User: A tryptophan sits in a loop of this bacterial polyketide cyclase, near a helix rich in leucines and lysines. How does a 92-residue minibinder meet that surface?

Target: MKLLIQREFVVDVPLERAWEHLAQVEAWPSWAKHIKRVTVEPPGELSPSTVGVLHLTNGIKARFAMTEFVPNSHWKWISNFLWLTVHYDHRFEPINHDRTKMTFIIEAKDLGFGKFVLGKLYAAIYSKLLDKAISNLVAEINAGQLAGQ

Starting binder: SSLRDFLKEAVEFLANNPNADNIQKFLDFMKFLVDFAKNYYVGDPGEATDDDRAFVSLIERTYNSLLSAFEAWIAAGGGDPKKFRLPVLPYI

This is the structural model for those sequences.
Amino acid sequence: MKLLIQREFVVDVPLERAWEHLAQVEAWPSWAKHIKRVTVEPPGELSPSTVGVLHLTNGIKARFAMTEFVPNSHWKWISNFLWLTVHYDHRFEPINHDRTKMTFIIEAKDLGFGKFVLGKLYAAIYSKLLDKAISNLVAEINAGQLAGQ
Amino acid sequence: SSLRDFLKEAVEFLANNPNADNIQKFLDFMKFLVDFAKNYYVGDPGEATDDDRAFVSLIERTYNSLLSAFEAWIAAGGGDPKKFRLPVLPYI
Repeated sequence: MKLLIQREFVVDVPLERAWEHLAQVEAWPSWAKHIKRVTVEPPGELSPSTVGVLHLTNGIKARFAMTEFVPNSHWKWISNFLWLTVHYDHRFEPINHDRTKMTFIIEAKDLGFGKFVLGKLYAAIYSKLLDKAISNLVAEINAGQLAGQ
Repeated sequence: SSLRDFLKEAVEFLANNPNADNIQKFLDFMKFLVDFAKNYYVGDPGEATDDDRAFVSLIERTYNSLLSAFEAWIAAGGGDPKKFRLPVLPYI
């Protein structure tokens, strides 16, 4: 497994609130502007058996499948872009009662030359998109805290 | 930049081991990335910076140069590794 992107950021809410906000994946279009819609099966809360589709605004459909799921700690799923299998990990650690460190980790297996190079190119492009999405996510979570949700 | 380095590495690999199927697949992936970046970086003027536009332009110019080289290679005899010519790329 090769690390492509890692981002750590802080939100001004307790861990369970950070988890609940991010785990509502059907609401992701509000902060991830590249996403038009997210669908999951089975419908409802994320679980170890969750599979789904990210419907991007450009018409691309990115299928994903849960591979690790530990409530209020982390979840990981896999998605494919052509030949590239990418592992997405979402981690939550308390800083204190009112603040949470979130970490996004994106990895790809070294499936030989070409696939790893494609992973590096994907990462270079996606990292800029991810930075914009993280900024929006932090603002959305922190604004919800101020509003008392 | 690290993007220039990754693009150079990928193009050099394809040129050193030319295979029509692999180059076509890489071109398809590059097209996907160009379309992805255009929709999300430069399609919203309030969010796009000059750096974002330069980033997308580099990817797109690389794609177009590699596509042109690939099409010429296919037209000239298709699949002969000795006839593949590395394109003149903006970052090389």

Reply: Mainly through its second helix, which runs from target W83 along L118, L121 and I125 to L129, with helices 1 and 3 adding contacts. All structures and outcomes here come from computational prediction, with no assay behind them. Each candidate is compared with the template, the best design so far.

User: Binder F6, in helix 1, rests on target K120 and L121. Is F6I a stronger binder, a weaker binder, or no change?

Reply: No change is predicted. Isoleucine reaches the same two residues, which suggests that this contact does not need a ring. The template keeps F6.

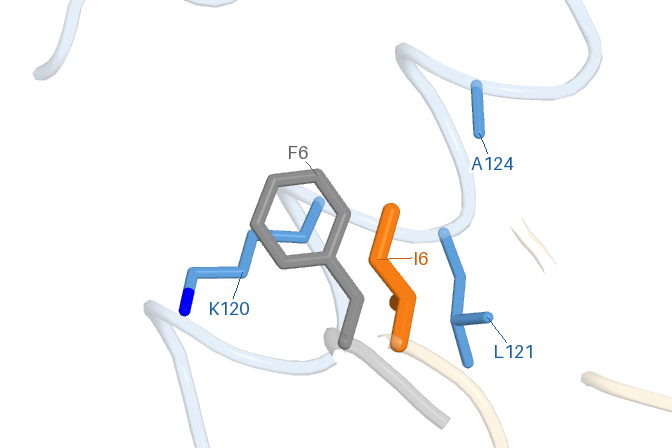
F6I beside target K120, L121 and A124, with the old side chain gray, the new one orange and target residues blue. The close-ups each come from a single predicted structure, whose polar contacts are dashed; only those that persist from model to model count as bonds in the text.

User: Binder F36, in helix 2, contacts target H34, L56, I125, Y126 and L129. What is the expected outcome of F36S?

Reply: Probably unchanged binding, so F36 stays. Serine only grazes target N58 and L129, while binder F26 picks up target F113. The contacts do not explain why losing so much packing costs so little.

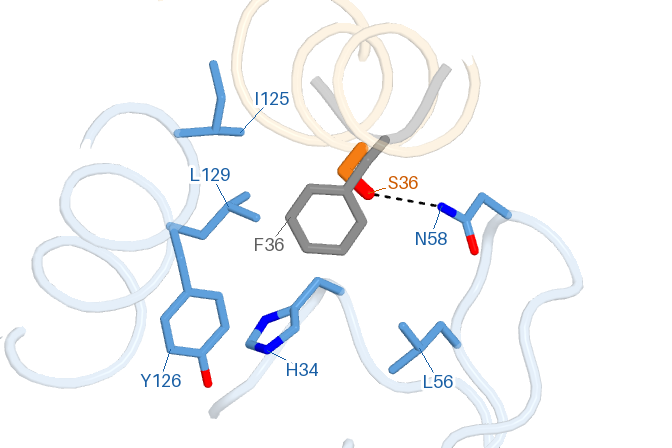
F36S among target H34, L56, N58, I125, Y126 and L129.

User: Back at binder F6, against target K120 and L121, which way does binding move with F6M?

Reply: In neither direction, as modelled. Methionine keeps K120 but loses L121, and binder F29 gains target F81. Position 6 seems to accept various nonpolar side chains, and the template stands.

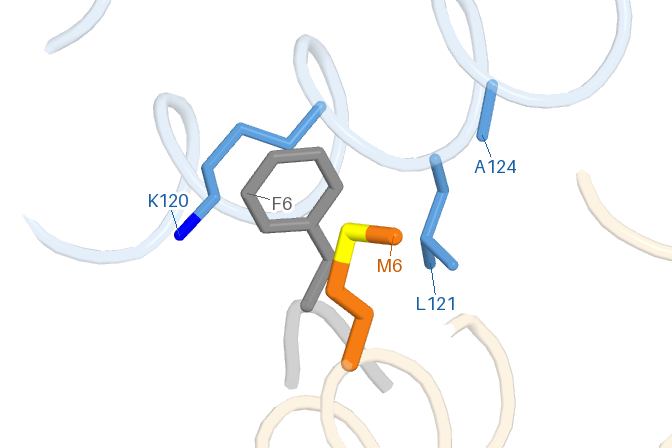
F6M near target K120, L121 and A124.

User: In helix 2, binder F32 lies against target I60 and F81, and F36 against the patch that includes L56 and L129. Is F32L with F36D stronger, weaker or the same?

Reply: A weaker binder is predicted, and neither substitution is kept. No reliable pose emerges, so the new contacts are unknown. Burying aspartate's charge among nonpolar residues could be costly, but this candidate cannot separate the two substitutions.

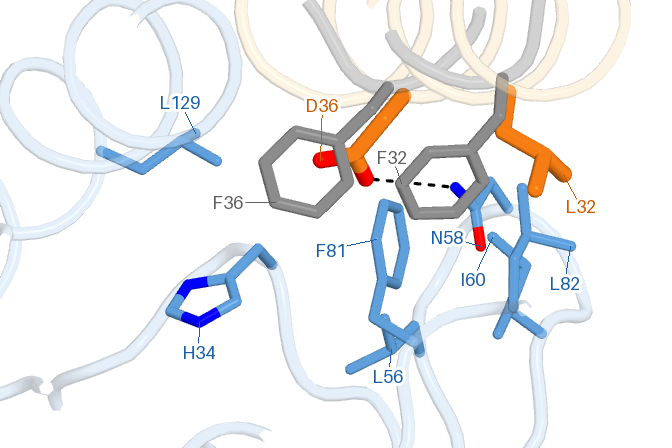
F32L and F36D with target H34, L56, I60, F81 and L129.

User: Binder F26, also in helix 2, sits on target L118 and L121. What should I expect from F26W?

Reply: Diminished binding is expected, so F26 remains. The binder cannot be placed with confidence. One possibility is that the larger indole fits poorly against the two leucines.

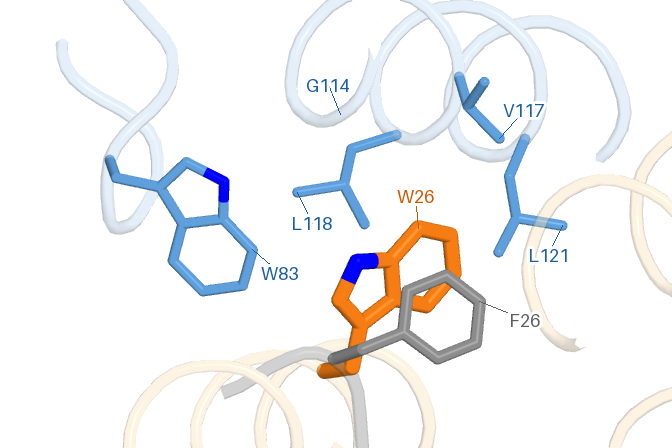
F26W with target W83, G114, V117, L118 and L121.

User: And which direction does binding take if that ring on L118 and L121 gives way to a smaller side chain, in F26L?

Reply: Downward: predicted binding deteriorates, again without a dependable pose. With both a larger and a smaller hydrophobic residue faring worse, phenylalanine's particular size and flat shape may matter here. The template retains it.

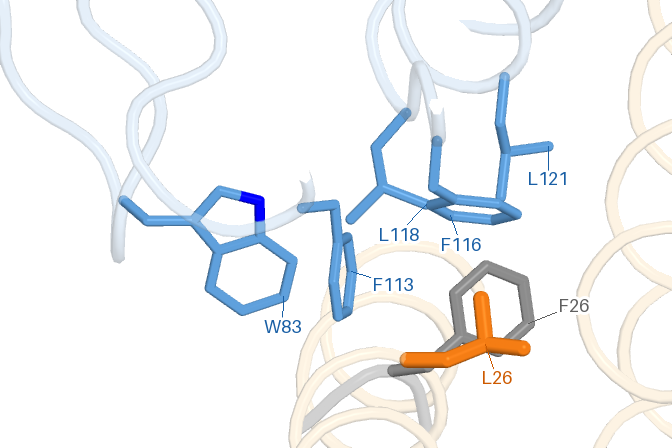
F26L with target W83, F113, F116, L118 and L121.

User: Binder Y40, in helix 2, hydrogen bonds to the backbone of target H34 and T57 and touches H34 and L129. Binder F6 touches target K120 and L121. How would you sort F6I with Y40M: stronger, weaker or unchanged?

Reply: Stronger, by prediction, and both enter the template. I6 keeps the old contacts, while M40 gives up the hydrogen bonds and lies against target K128 and L129. Binder D35 also gains a backbone hydrogen bond with target N58. Since F6I alone is neutral, Y40M probably drives the gain, perhaps because a flexible nonpolar chain lets the helix settle differently.

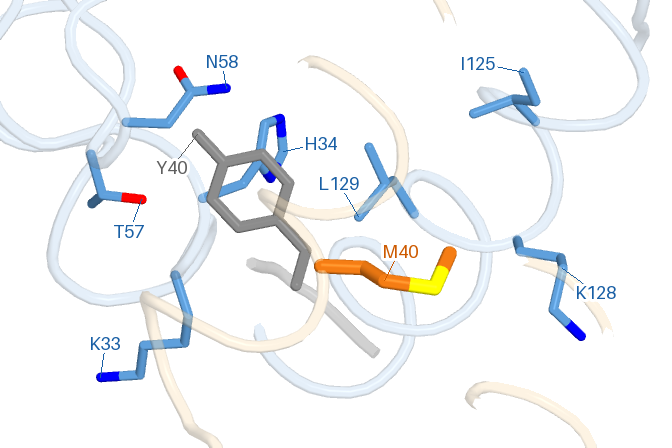
Y40M near target H34, T57, N58, K128 and L129.

User: Binder F13, in helix 1, now meets target F113 and G114, and binder K25, in helix 2, leans on target W83. What is the likely outcome of F13M with K25G?

Reply: Binding is expected to stay about the same, and neither is carried forward. Methionine preserves both contacts, while glycine hardly reaches target L82 and W83. The lysine's packing looks dispensable, although the two effects could offset each other.

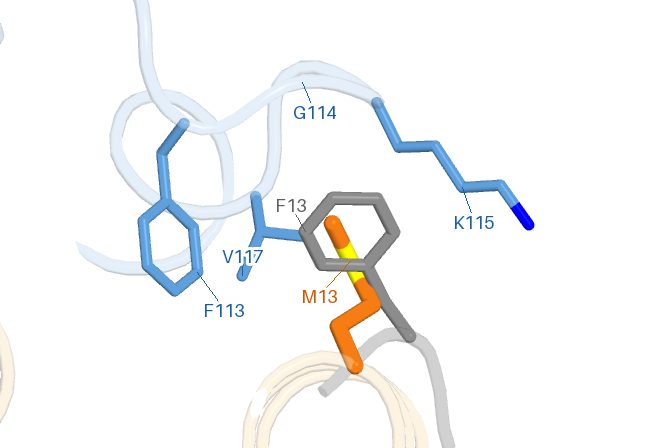
F13M beside target F113, G114, K115 and V117.

User: For F13L alone, replacing that same ring on target F113 and G114, what is the direction of any change?

Reply: Upward: modelled binding improves, and this becomes the template. Leucine contacts target K115 and V117, while binder L14 and F26 take up target F113. A shorter, branched side chain may let its neighbors approach that loop in a way phenylalanine and methionine do not fully allow.

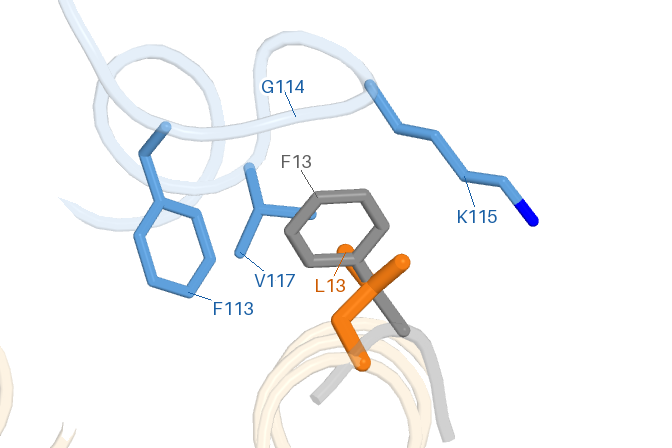
F13L beside target F113, G114, K115 and V117.

User: Binder F29, in helix 2, now nestles against target L82, L84, L118 and L121. Does F29E make a stronger binder, a weaker one, or no difference?

Reply: A stronger one in the prediction, so E29 joins the template. Glutamate lies along target W83 and L118 and forms a salt bridge with K115, while binder M30 gains L118 and L121. The likely benefit is an added charge pair while a neighbor covers the leucines. It comes despite binder K25 now sitting near the like charge of target K115.

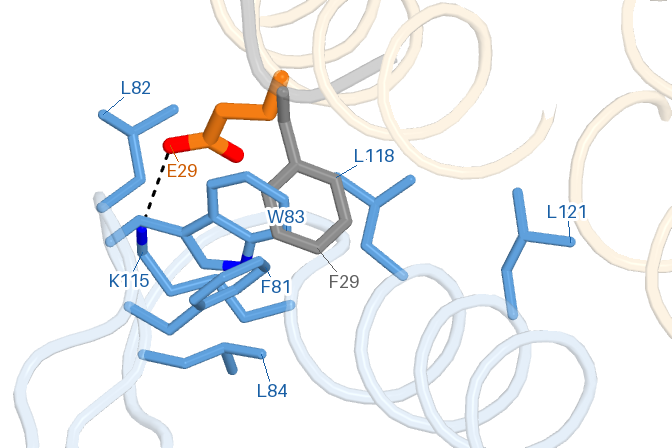
F29E among target L82, W83, L84, K115, L118 and L121.

User: Further along helix 2, binder N39 touches target N58. What outcome is expected for N39D?

Reply: Improved binding is expected, and D39 is kept. It holds the contact and adds a hydrogen bond to N58, plausibly because a carboxylate is a good acceptor for an amide. Binder Y41 also gains a hydrogen bond to the backbone of target L129.

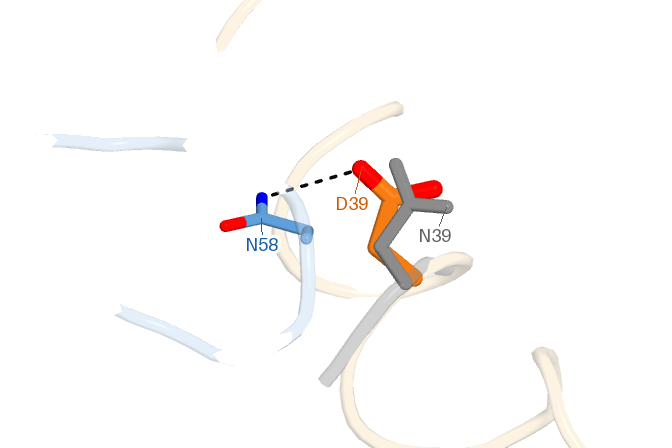
N39D next to target N58.

User: In this template, binder F32 rests on target L82. Which way does F32D move binding?

Reply: Upward, as computed, giving a new template. Aspartate hydrogen bonds to target W83, and binder M40 gains target L56. Tryptophan's ring NH can donate a hydrogen bond, so a polar partner may be worth more here than the phenylalanine's limited packing.

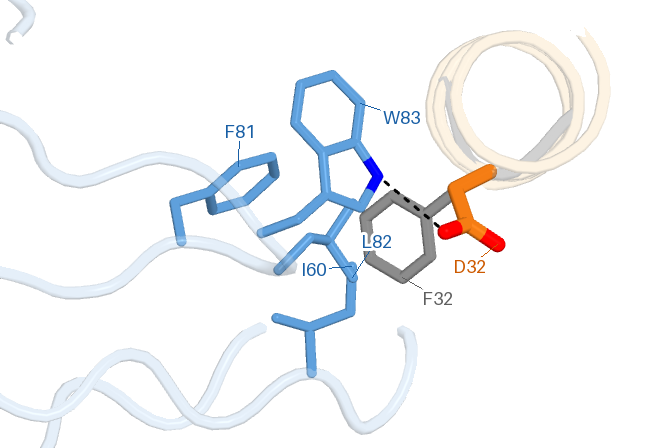
F32D with target I60, F81, L82 and W83.

User: Binder A10, in helix 1, only brushes target V117. Where does A10M fall: stronger, weaker or no change?

Reply: No change is predicted, so A10 stays. Methionine reaches target V117, L118 and L121, but binder F26 loses V117. The new packing may partly just replace what a neighbor already supplies.

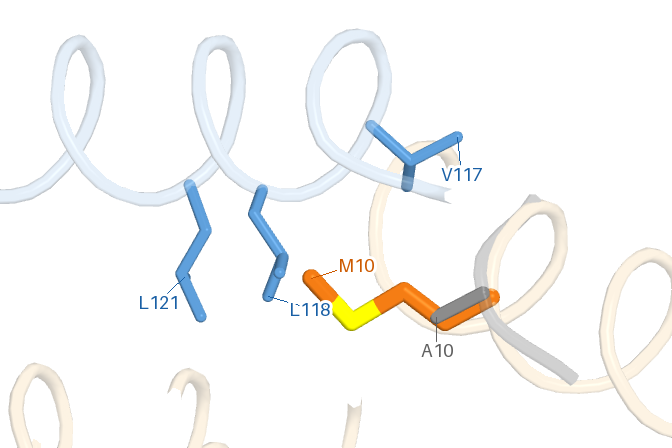
A10M facing target V117, L118 and L121.

User: Binder M40 now lies against target L56, N58 and L129. What is the expectation for M40D?

Reply: Probably diminished binding, by this prediction, and M40 remains. Aspartate hydrogen bonds to target N58, but binder D39 loses its own bond there, and position 40 no longer touches either leucine. It apparently sacrifices nonpolar contact to compete for a partner already taken.

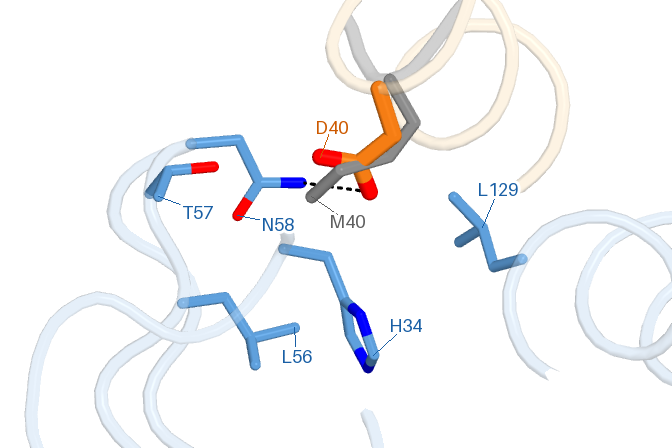
M40D near target H34, L56, T57, N58 and L129.

User: Binder N22, early in helix 2, touches target F113. Does N22I shift binding in either direction?

Reply: No shift is computed, and the template stands. Isoleucine makes no consistent target contact, and binder L14 and F26 lose F113 too. That suggests these F113 contacts are dispensable, and may not be what explains the gain from F13L.

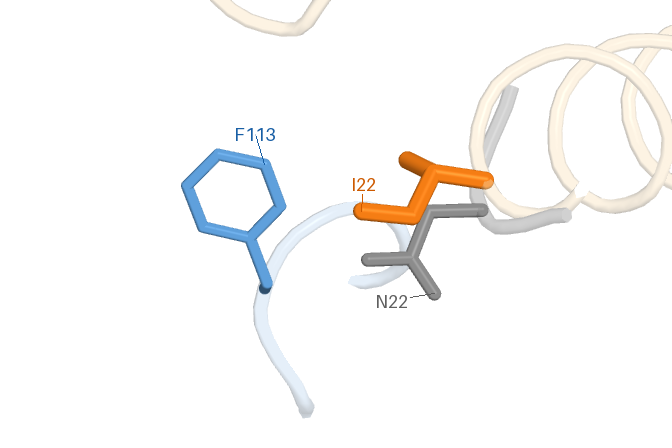
N22I beside target F113.

User: Binder P90 sits in a loop with no stable target contact. Is P90D stronger, weaker or unchanged?

Reply: Unchanged in the prediction, so P90 stays. Aspartate finds no lasting partner either, as seems natural away from the interface. Binder D52 loses its salt bridge with target K128, for no evident local reason.

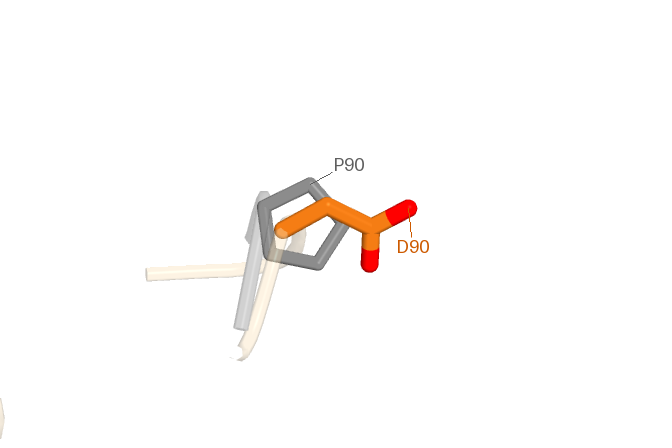
P90D, with no target residue close enough to be drawn.

User: Which design comes out best overall?

Reply: The one carrying F6I, F13L, F29E, F32D, N39D and Y40M. It is predicted to bind far better than the start, with a confidently modelled interface.

Final binder: SSLRDILKEAVELLANNPNADNIQKFLDEMKDLVDFAKDMYVGDPGEATDDDRAFVSLIERTYNSLLSAFEAWIAAGGGDPKKFRLPVLPYI

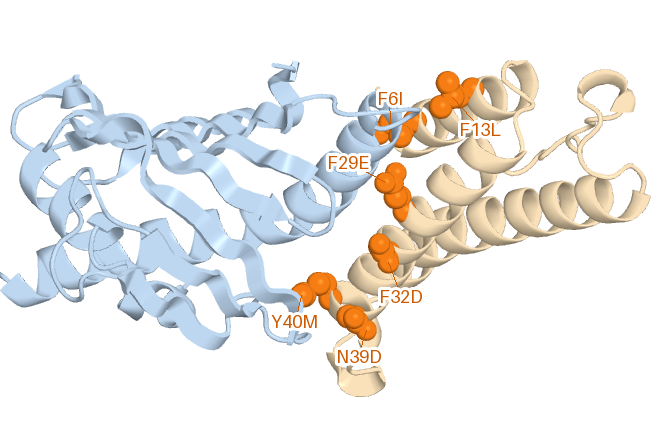
The final complex, with the target pale blue, the binder pale orange and side chains that differ from the start as orange spheres.

User: What does this target want from a binder?

Reply: The predictions favor a nonpolar core with well-placed polar partners beside it. Binder F26, M30, L33 and I59 cover target L118, L121 and I125. Of these, only position 26 is varied, and it prefers phenylalanine to tryptophan or leucine. Leucine is favored at binder position 13, and methionine at 40, against target L56 and L129.

Acidic side chains are favored where each has its own partner: binder E29 with target K115, D32 with W83, and D39 with N58. Binder Y41 and D52 add backbone hydrogen bonds and a salt bridge, respectively, though neither is varied. Binder positions 6, 10, 22 and 90 tolerate the substitutions tried without gaining from them.

The predictions argue against resizing F26 and against aspartate at 40, where it loses packing and takes a neighbor's partner. Position 36 tolerates serine, but aspartate there deserves caution, with the caveat that it appears only alongside F32L.